# Design review: a nanobody against a cupin type-2 domain-containing protein

The target is a cupin type-2 domain-containing protein.

Target sequence: MTTLENSVIFDKGELITNDYFIGNAYLKMLVPEDTVYNCPIGNVTFEPGARNNWHIHDGGQILLVTGGTGYYQEEGQPAKLLKEGDVVTIPKDVKHWHGATKDSWFVHLAISTNVELGGTTWLEPVSDEHYDKL

Starting nanobody, numbered sequentially rather than by an antibody scheme: QVQLQESGGGLVQPGGSLRLSCAASGFTFSKNEMYWVRQAPEKGLEWVSTIDPSDGKTYYKDSVKGRFTVSRDNAKNTLYLQMNSLKPEDAAQYYCATNDPSKFYPPHYRGQGTQVTVSS

The two are predicted to dock like this:
């Protein structure tokens, strides 16, 4: 299967068009920004091989994996393989990335935390050289 | 609406220097992450540098560390890139970029760019 026609539980949403992703990824906001809940939540879907750049969440982030297989990696650490049901708590100020494995779509909820501390600082792409060794 | 205007590109010999500027408007410049990206022929967009709005921390692509310096002037809403010891591989169209930090995965805003050409 080369294409995920529907995201597992939530709408796949729209193609992410910023330059901080390698390959195609999609976003559907479930809980929007600027509400009284201060807890934006997006459903994020990665095509096989797609991933974001290295980055830092000023207020941290929580990932809830709902489908497929992906990676999470902090700078200086081995990449962790993620699957449906996994929960990742991303500390503030930690350089990291996440995305799909080469052979699978990857779907997770992303929950922004401590949003008053700021947003995301985007850094370098995860090179094919780095990614292909995982 | 976000507007970004790059300037300062030109032709320079290897080892030379250029200083790029980016005039910004339509957003609160002092609160936004600012980026330099570049595009060379036959390549996609390439991240070059990031500058954090709050504490001024700077980040660089490894191949430009020690040669390029990103800075900002919040009073003038202007981003700068000082490029020293230029090499032929640095030749590209250079863009400054930003996004809305209050949004989850905001659109990437870029200007029209400024051309840097390095040749002997």
């Amino acid at each position: 299967m080369t294409t995920l026609e529907n995201s597992v539980i939530f709408d796949k949403g729209e193609l992410i068009t910023n330059d901080y992703f390698i390959g195609n990824a999609y976003l559907k906001m479930l809980v929007p920004e600027d509400t009284v809940y201060n807890c934006p939540i997006g459903n994020v879907t990665f095509e096989p091989g797609a991933r974001n750049n290295w980055h830092i969440h000023d207020g941290g982030q929580i990932l809830l994996v709902t489908g497929g297989t992906g990676y999470y990696q902090e700078e200086g650490q081995p990449a962790k393989l993620l699957k449906e049901g996994d929960v990742v708590t991303i500390p503030k100020d930690v350089k990291h990335w996440h995305g799909a494995t080469k052979d699978s779509w990857f779907v997770h909820l992303a929950i922004s935390t401590n949003v008053e501390l700021g947003g995301t600082t985007w850094l370098e792409p995860v090179s094919d050289e780095h990614y292909d060794k995982l | 609406q976000v507007q970004l205007q790059e300037s300062g590109g030109g032709l320079v010999q290897p080892g030379g220097s250029l200083r790029l500027s980016c005039a910004a408007s339509g957003f609160t410049f002092s609160k936004n992450e600012m980026y330099w990206v570049r595009q060379a022929p036959e390549k996609g967009l390439e991240w070059v540098s990031t500058i954090d709005p709050s504490d001024g921390k700077t980040y660089y692509k490894d191949s430009v560390k020690g040669r390029f310096t990103v800075s900002r002037d919040n009073a003038k809403n202007t981003l700068y890139l000082q490029m020293n010891s230029l090499k032929p591989e640095d030749a590209a169209q250079y863009y400054c970029a930003t996004n809305d930090p209050s949004k989850f995965y905001p659109p990437h805003y870029r200007g029209q760019g400024t051309q840097v050409t390095v040749s002997s």

All structures and binding effects described here are computed, not measured.

## Y35L/T50F

The first mutant changes two positions in the starting design, which is the initial template. Binder Tyr35 in CDR1 lies against target Tyr20 and Trp122, and both it and Thr50 in CDR2 hydrogen-bond to the Trp122 backbone.

Y35L/T50F is predicted to leave the nanobody less able to bind, so the template stays. The mutant cannot be placed reliably on the target. Neither new side chain can form the old hydrogen bonds, a plausible cause, although the two effects cannot be separated here.

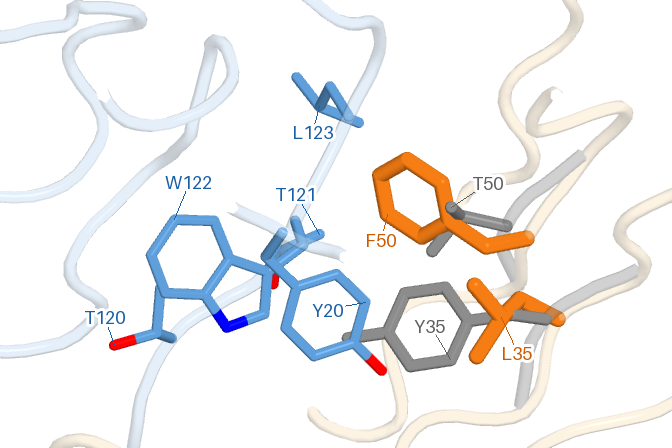
Y35L/T50F is laid onto the template's pose near target Tyr20 and Trp122, with old side chains in gray, new ones in orange and target residues in blue. Only one of the repeated predictions is pictured each time, with dashes for its possible hydrogen bonds; the discussion ignores those that don't recur across predictions.

## E33N

Binder Glu33 in CDR1 touches target Thr121 and hydrogen-bonds to it. When E33N is modeled, it appears to enhance binding, and this mutant becomes the template.

Asn33 keeps those contacts and adds a hydrogen bond to the backbone of target Thr120. A shorter, neutral amide, able to donate as well as accept hydrogen bonds, probably suits this strand better than a carboxylate.

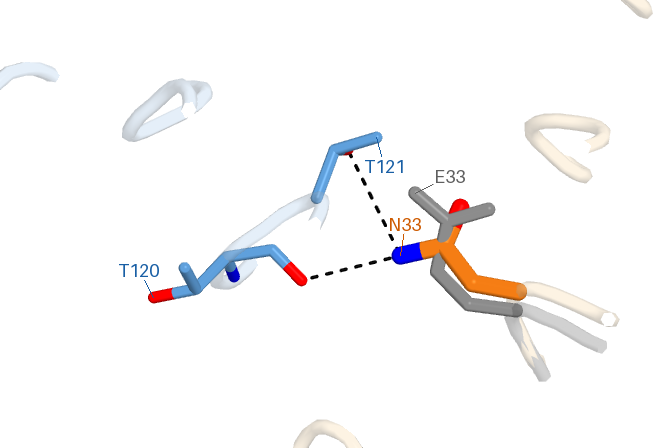
E33N is shown beside target Thr120 and Thr121.

## H108T

Binder His108 in CDR3 rests against target Asp19 and Tyr20, hydrogen-bonding to each. With H108T, predicted affinity rises, and the mutation is carried forward.

Thr108 gives up Tyr20 but stays against Asp19 and bonds to its backbone. A compact hydroxyl-bearing side chain may fit this target loop more comfortably than an imidazole ring.

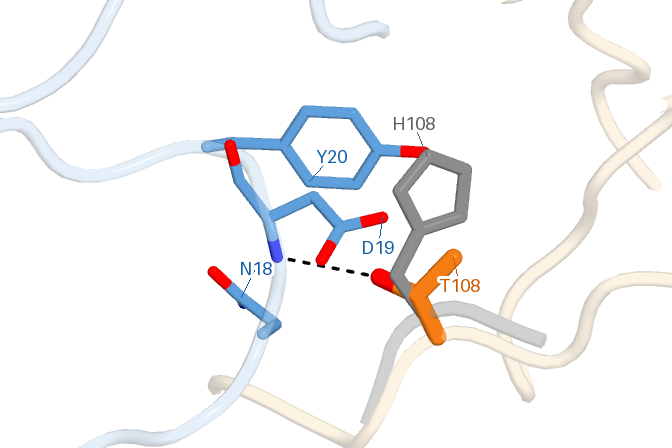
H108T is shown with target Asn18, Asp19 and Tyr20.

## P101T

Binder Pro101 in CDR3 only grazes target Gly119. The P101T mutant is expected to bind about as well as the template and is not adopted.

Thr101 sits more firmly against Gly119, and binder Tyr59 gains contact with target Thr121, without evident benefit. The proline ring itself seems dispensable.

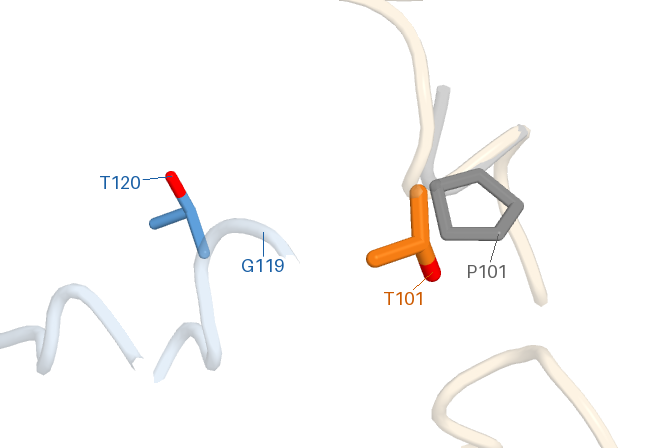
P101T is shown near target Gly119 and Thr120.

## P101L

The same binder proline, at the fringe of target Gly119, now becomes leucine. In the model, P101L appears to impair binding, so Pro101 stays.

Leu101 makes only glancing contact with target Thr120. Since threonine is tolerated, the cost may come from a larger hydrophobic side chain that finds nowhere to bury itself.

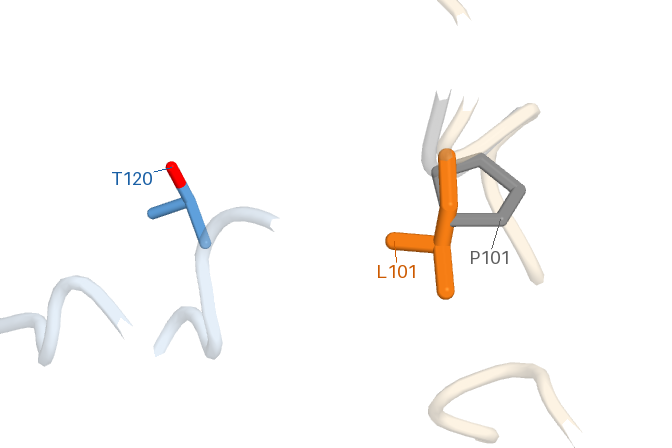
P101L is shown near target Thr120.

## Y35T

This mutation removes the binder tyrosine that lies against target Tyr20 and Trp122 and bonds to the latter's backbone. With Y35T, computed affinity falls, and the template keeps Tyr35.

Thr35 scarcely reaches Tyr20, and a new contact between binder Tyr59 and target Thr121 does not compensate. Threonine has a hydroxyl too, but probably lacks the length to deliver it to the target backbone, and it offers no aromatic surface.

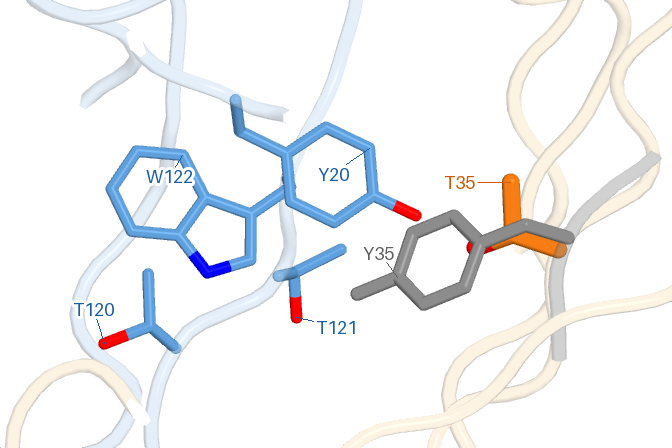
Y35T is shown with target Tyr20, Thr120, Thr121 and Trp122.

## Y105F

Binder Tyr105 in CDR3 nestles among target Ile16, Phe21, Leu27, Val44 and Trp122. Y105F is predicted to leave the nanobody less able to bind and is set aside.

Phe105 touches the same residues, so the contacts do not explain the loss. The hydroxyl may contribute a polar interaction that is not evident from the packing.

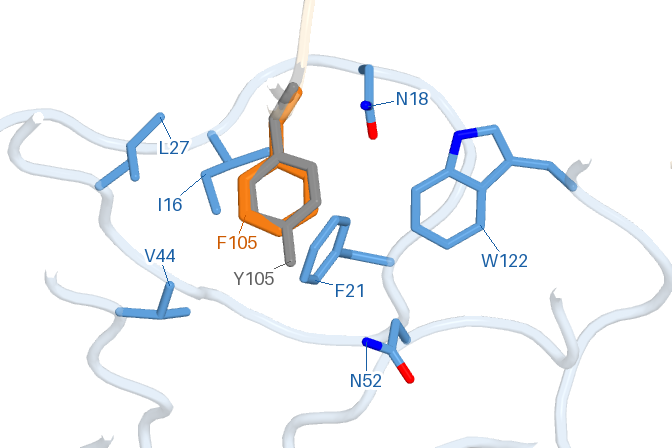
Y105F is shown among target residues including Ile16, Phe21, Leu27, Val44 and Trp122.

## Y59V/A97F

Binder Tyr59 in CDR2 leans on target Ile56 and Leu123, while Ala97 in CDR3 just brushes target Tyr20. Modeling Y59V/A97F suggests impaired binding, and neither mutation is kept.

The nanobody shifts on the target, leaving Val59 in faint contact with target Asp93, and Phe97 with Thr121, Trp122 and Leu123. Binder Tyr35 and Val37 gain contacts with target Thr121 and Leu123, respectively, and binder Leu45 forms a backbone hydrogen bond with target Lys95. However, binder Asn33 loses its hold on Thr120 and Thr121. Added bulk at 97, the missing ring at 59, or both could be responsible.

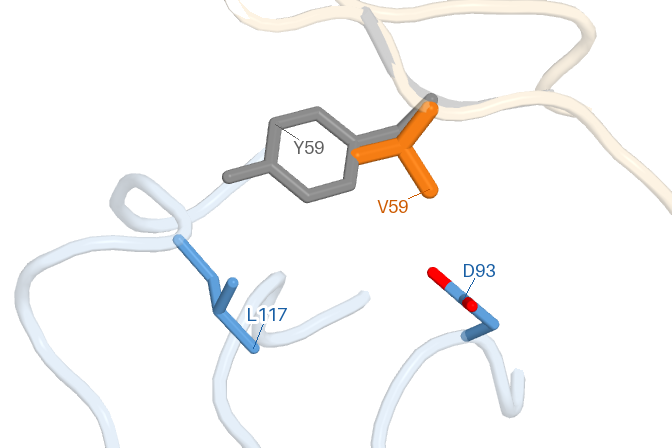
Y59V from the double mutant is shown near target Asp93 and Leu117, with the old binder laid onto the new pose.

## P106G

Binder Pro106 in CDR3 hydrogen-bonds through its backbone to target Asn18. With P106G, predicted affinity stays about where it was, and the template is unchanged.

Gly106 preserves the bond, although binder Tyr105 loses contact with target Leu27. An interaction made by the main chain apparently survives removal of the ring.

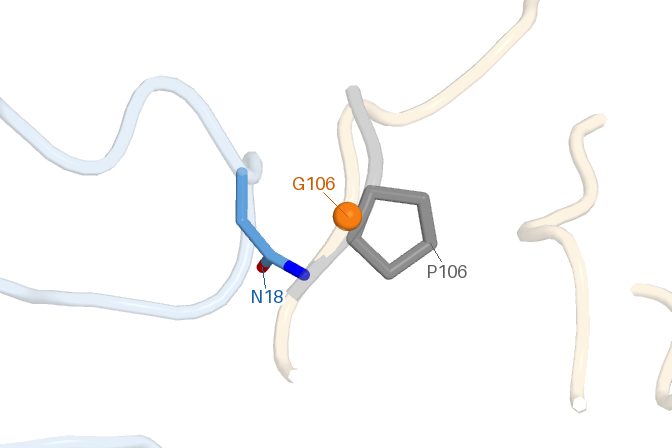
P106G is shown beside target Asn18.

## P106L

Leucine now replaces binder Pro106, the backbone partner of target Asn18. The P106L mutant is expected to be far less able to bind, so proline remains.

Leu106 loses the hydrogen bond and hardly meets Asn18, while binder Tyr105 loses contact with target Ile16. Given that glycine is tolerated, the likely problem is bulk that displaces this part of CDR3.

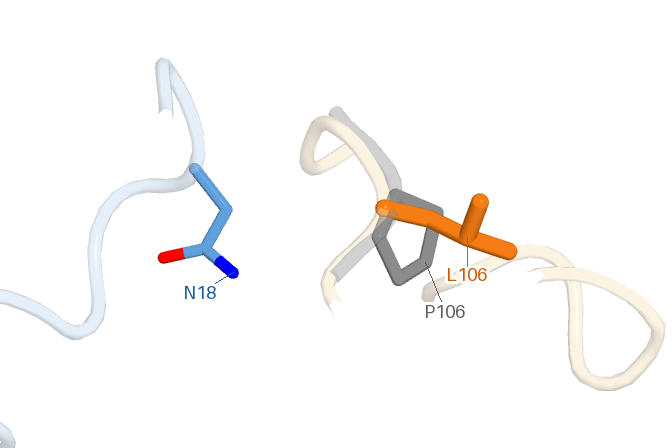
P106L is shown beside target Asn18.

## F104W

Binder Phe104 in CDR3 occupies a hydrophobic patch formed by target Leu27, Met29, Gly42 and Ala110, and its backbone bonds to target Glu33. As modeled, F104W appears to impair binding and is not retained.

Trp104 keeps these interactions, reaches target Ile41 and hydrogen-bonds to target Ser112, but binder Tyr105 loses contact with target Val44. The larger indole may win its extra contacts at the expense of its neighbor's fit.

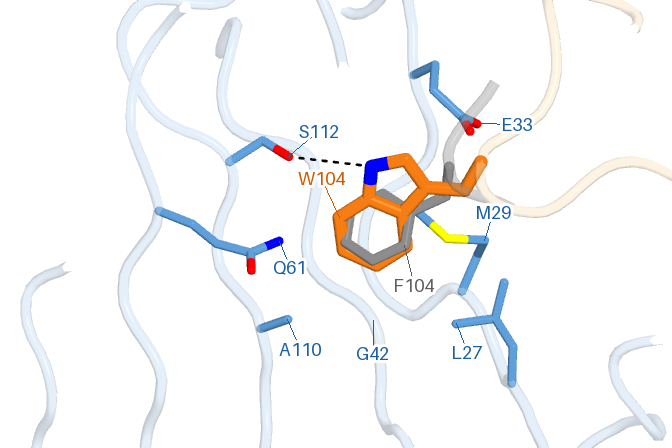
F104W is shown with target residues including Leu27, Met29, Glu33, Ala110 and Ser112.

## Y59F

This mutation removes the hydroxyl from binder Tyr59, which rests on target Ile56 and Leu123. With Y59F, computed affinity is essentially unchanged, and the template keeps tyrosine.

Phe59 makes the same contacts, suggesting that the hydroxyl adds little here, unlike the one on binder Tyr105.

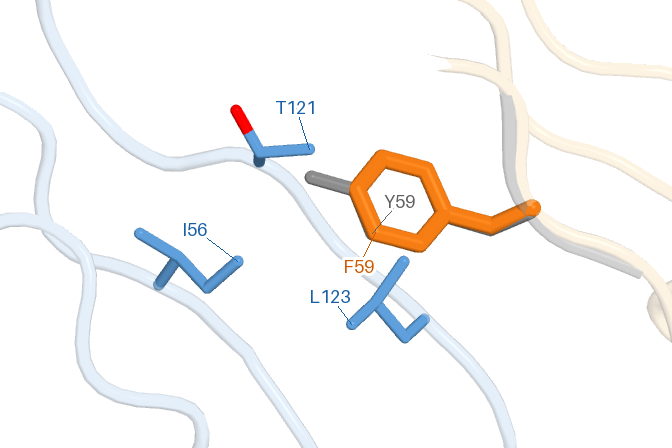
Y59F is shown with target Ile56, Thr121 and Leu123.

## F104M

Methionine replaces binder Phe104, which contacts target Leu27, Met29, Gly42 and Ala110 and bonds through its backbone to target Glu33. F104M is predicted to leave the nanobody better able to bind, and it enters the template.

Met104 trades Gly42 for target Pro40 and keeps the other interactions. Taken with the tryptophan result, this suggests that a flexible hydrophobic chain follows the patch's shape better than a rigid ring.

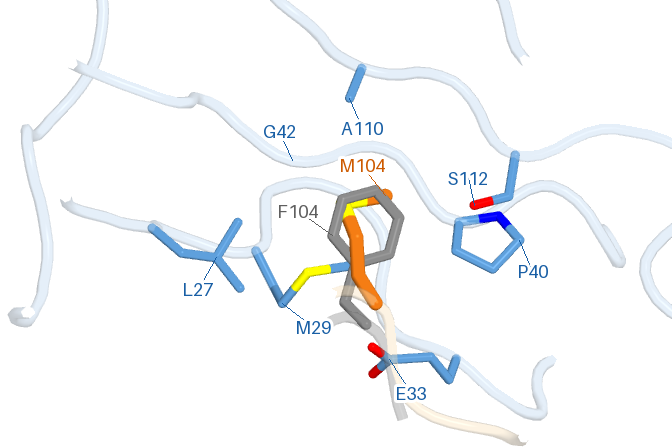
F104M is shown with target residues including Leu27, Met29, Pro40, Gly42 and Ala110.

## D52R/P53A

In CDR2, binder Asp52 sits close to the similarly charged target Asp58, while binder Pro53 has no lasting contact with the target. When D52R/P53A is modeled, it appears to enhance binding, and both mutations are carried forward.

Arg52 forms salt bridges with target Asp58 and Asp93 and lies against Thr121, where binder Asn33 loses its packing contact. Ala53 makes no consistent contact. Turning repulsion into attraction is the likeliest explanation, but neither mutation is tested alone, and alanine could also affect the loop's shape.

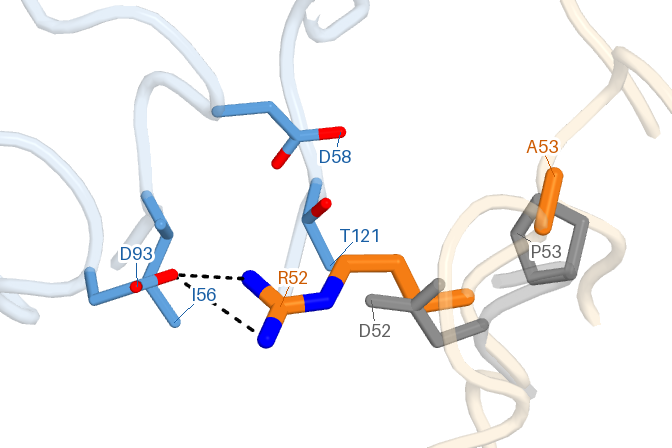
D52R/P53A is shown with target Ile56, Asp58, Asp93 and Thr121.

## T50F

Binder Thr50, now mutated alone, hydrogen-bonds to the backbone of target Trp122 and touches Leu123. With T50F, predicted affinity falls sharply, so threonine stays.

Phe50 lies against target Thr121 and Trp122 without that bond. Binder Asn33 also loses its hydrogen bond to Thr121, and binder Tyr35 loses both its bond and its packing with Trp122. New contacts from binder Tyr59 to target Thr121 and from binder Asn99 to target Tyr20 do not make up for this. The ring probably crowds the polar network along the strand.

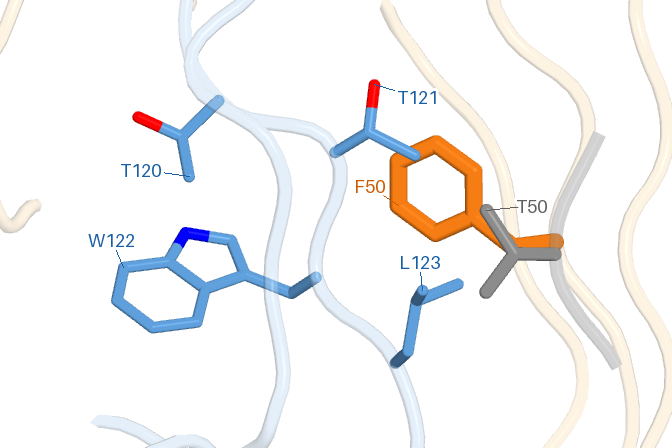
T50F is shown along target Thr120 through Leu123.

## Y59V

In the current template, binder Tyr59 rests on target Leu123. Y59V alone is expected to leave the nanobody less able to bind and is not adopted.

Val59 still touches Leu123, so no lost partner accounts for the result. Because phenylalanine was tolerated in an earlier template, the breadth of an aromatic ring probably matters.

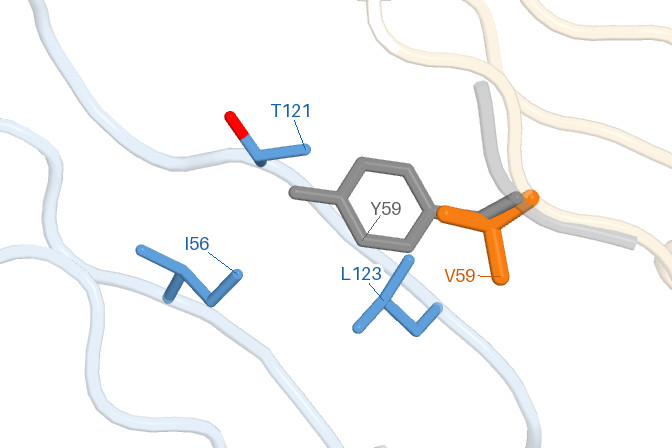
Y59V is shown with target Ile56, Thr121 and Leu123.

## The final design: E33N/D52R/P53A/F104M/H108T

The best design carries these five mutations. It is predicted to bind far better than the starting nanobody, and its interface is modeled with confidence.

Final sequence: QVQLQESGGGLVQPGGSLRLSCAASGFTFSKNNMYWVRQAPEKGLEWVSTIRASDGKTYYKDSVKGRFTVSRDNAKNTLYLQMNSLKPEDAAQYYCATNDPSKMYPPTYRGQGTQVTVSS

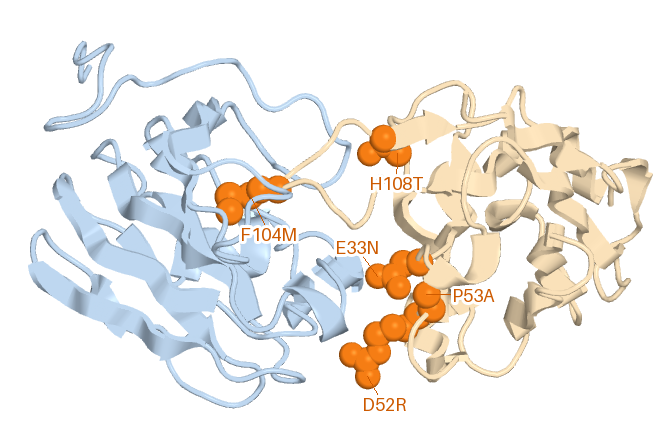
The final complex shows the target in pale blue and the binder in pale orange, with side chains that differ from the start as orange spheres.

## What this target wants from a binder

Along the target strand from Thr120 to Glu124, the predictions favor side chains that hydrogen-bond to the backbone: the binder's short amide Asn33, long aromatic Tyr35 and small polar Thr50. Framework Trp47 and an aromatic residue at binder position 59, either tyrosine or phenylalanine, cover target Leu123. Near target Asp58 and Asp93, arginine at binder position 52 is favored over aspartate, at least alongside Ala53.

In CDR3, the predictions favor flexible Met104 on the hydrophobic patch around target Leu27 and Met29, with Tyr105 beside it and its hydroxyl intact. The target's Asn18 and Asp19 are met by the backbone of binder Pro106, for which glycine also serves, by compact Thr108, and by a salt bridge from framework Arg110. The roles of Trp47 and Arg110 rest on modeled contacts alone.

The predictions disfavor trimming the aromatic residues at binder positions 35 and 59, and adding hydrophobic bulk at 101, 104 and especially 50 and 106. Extra contacts seem to be worth little when they cost a neighboring residue its fit.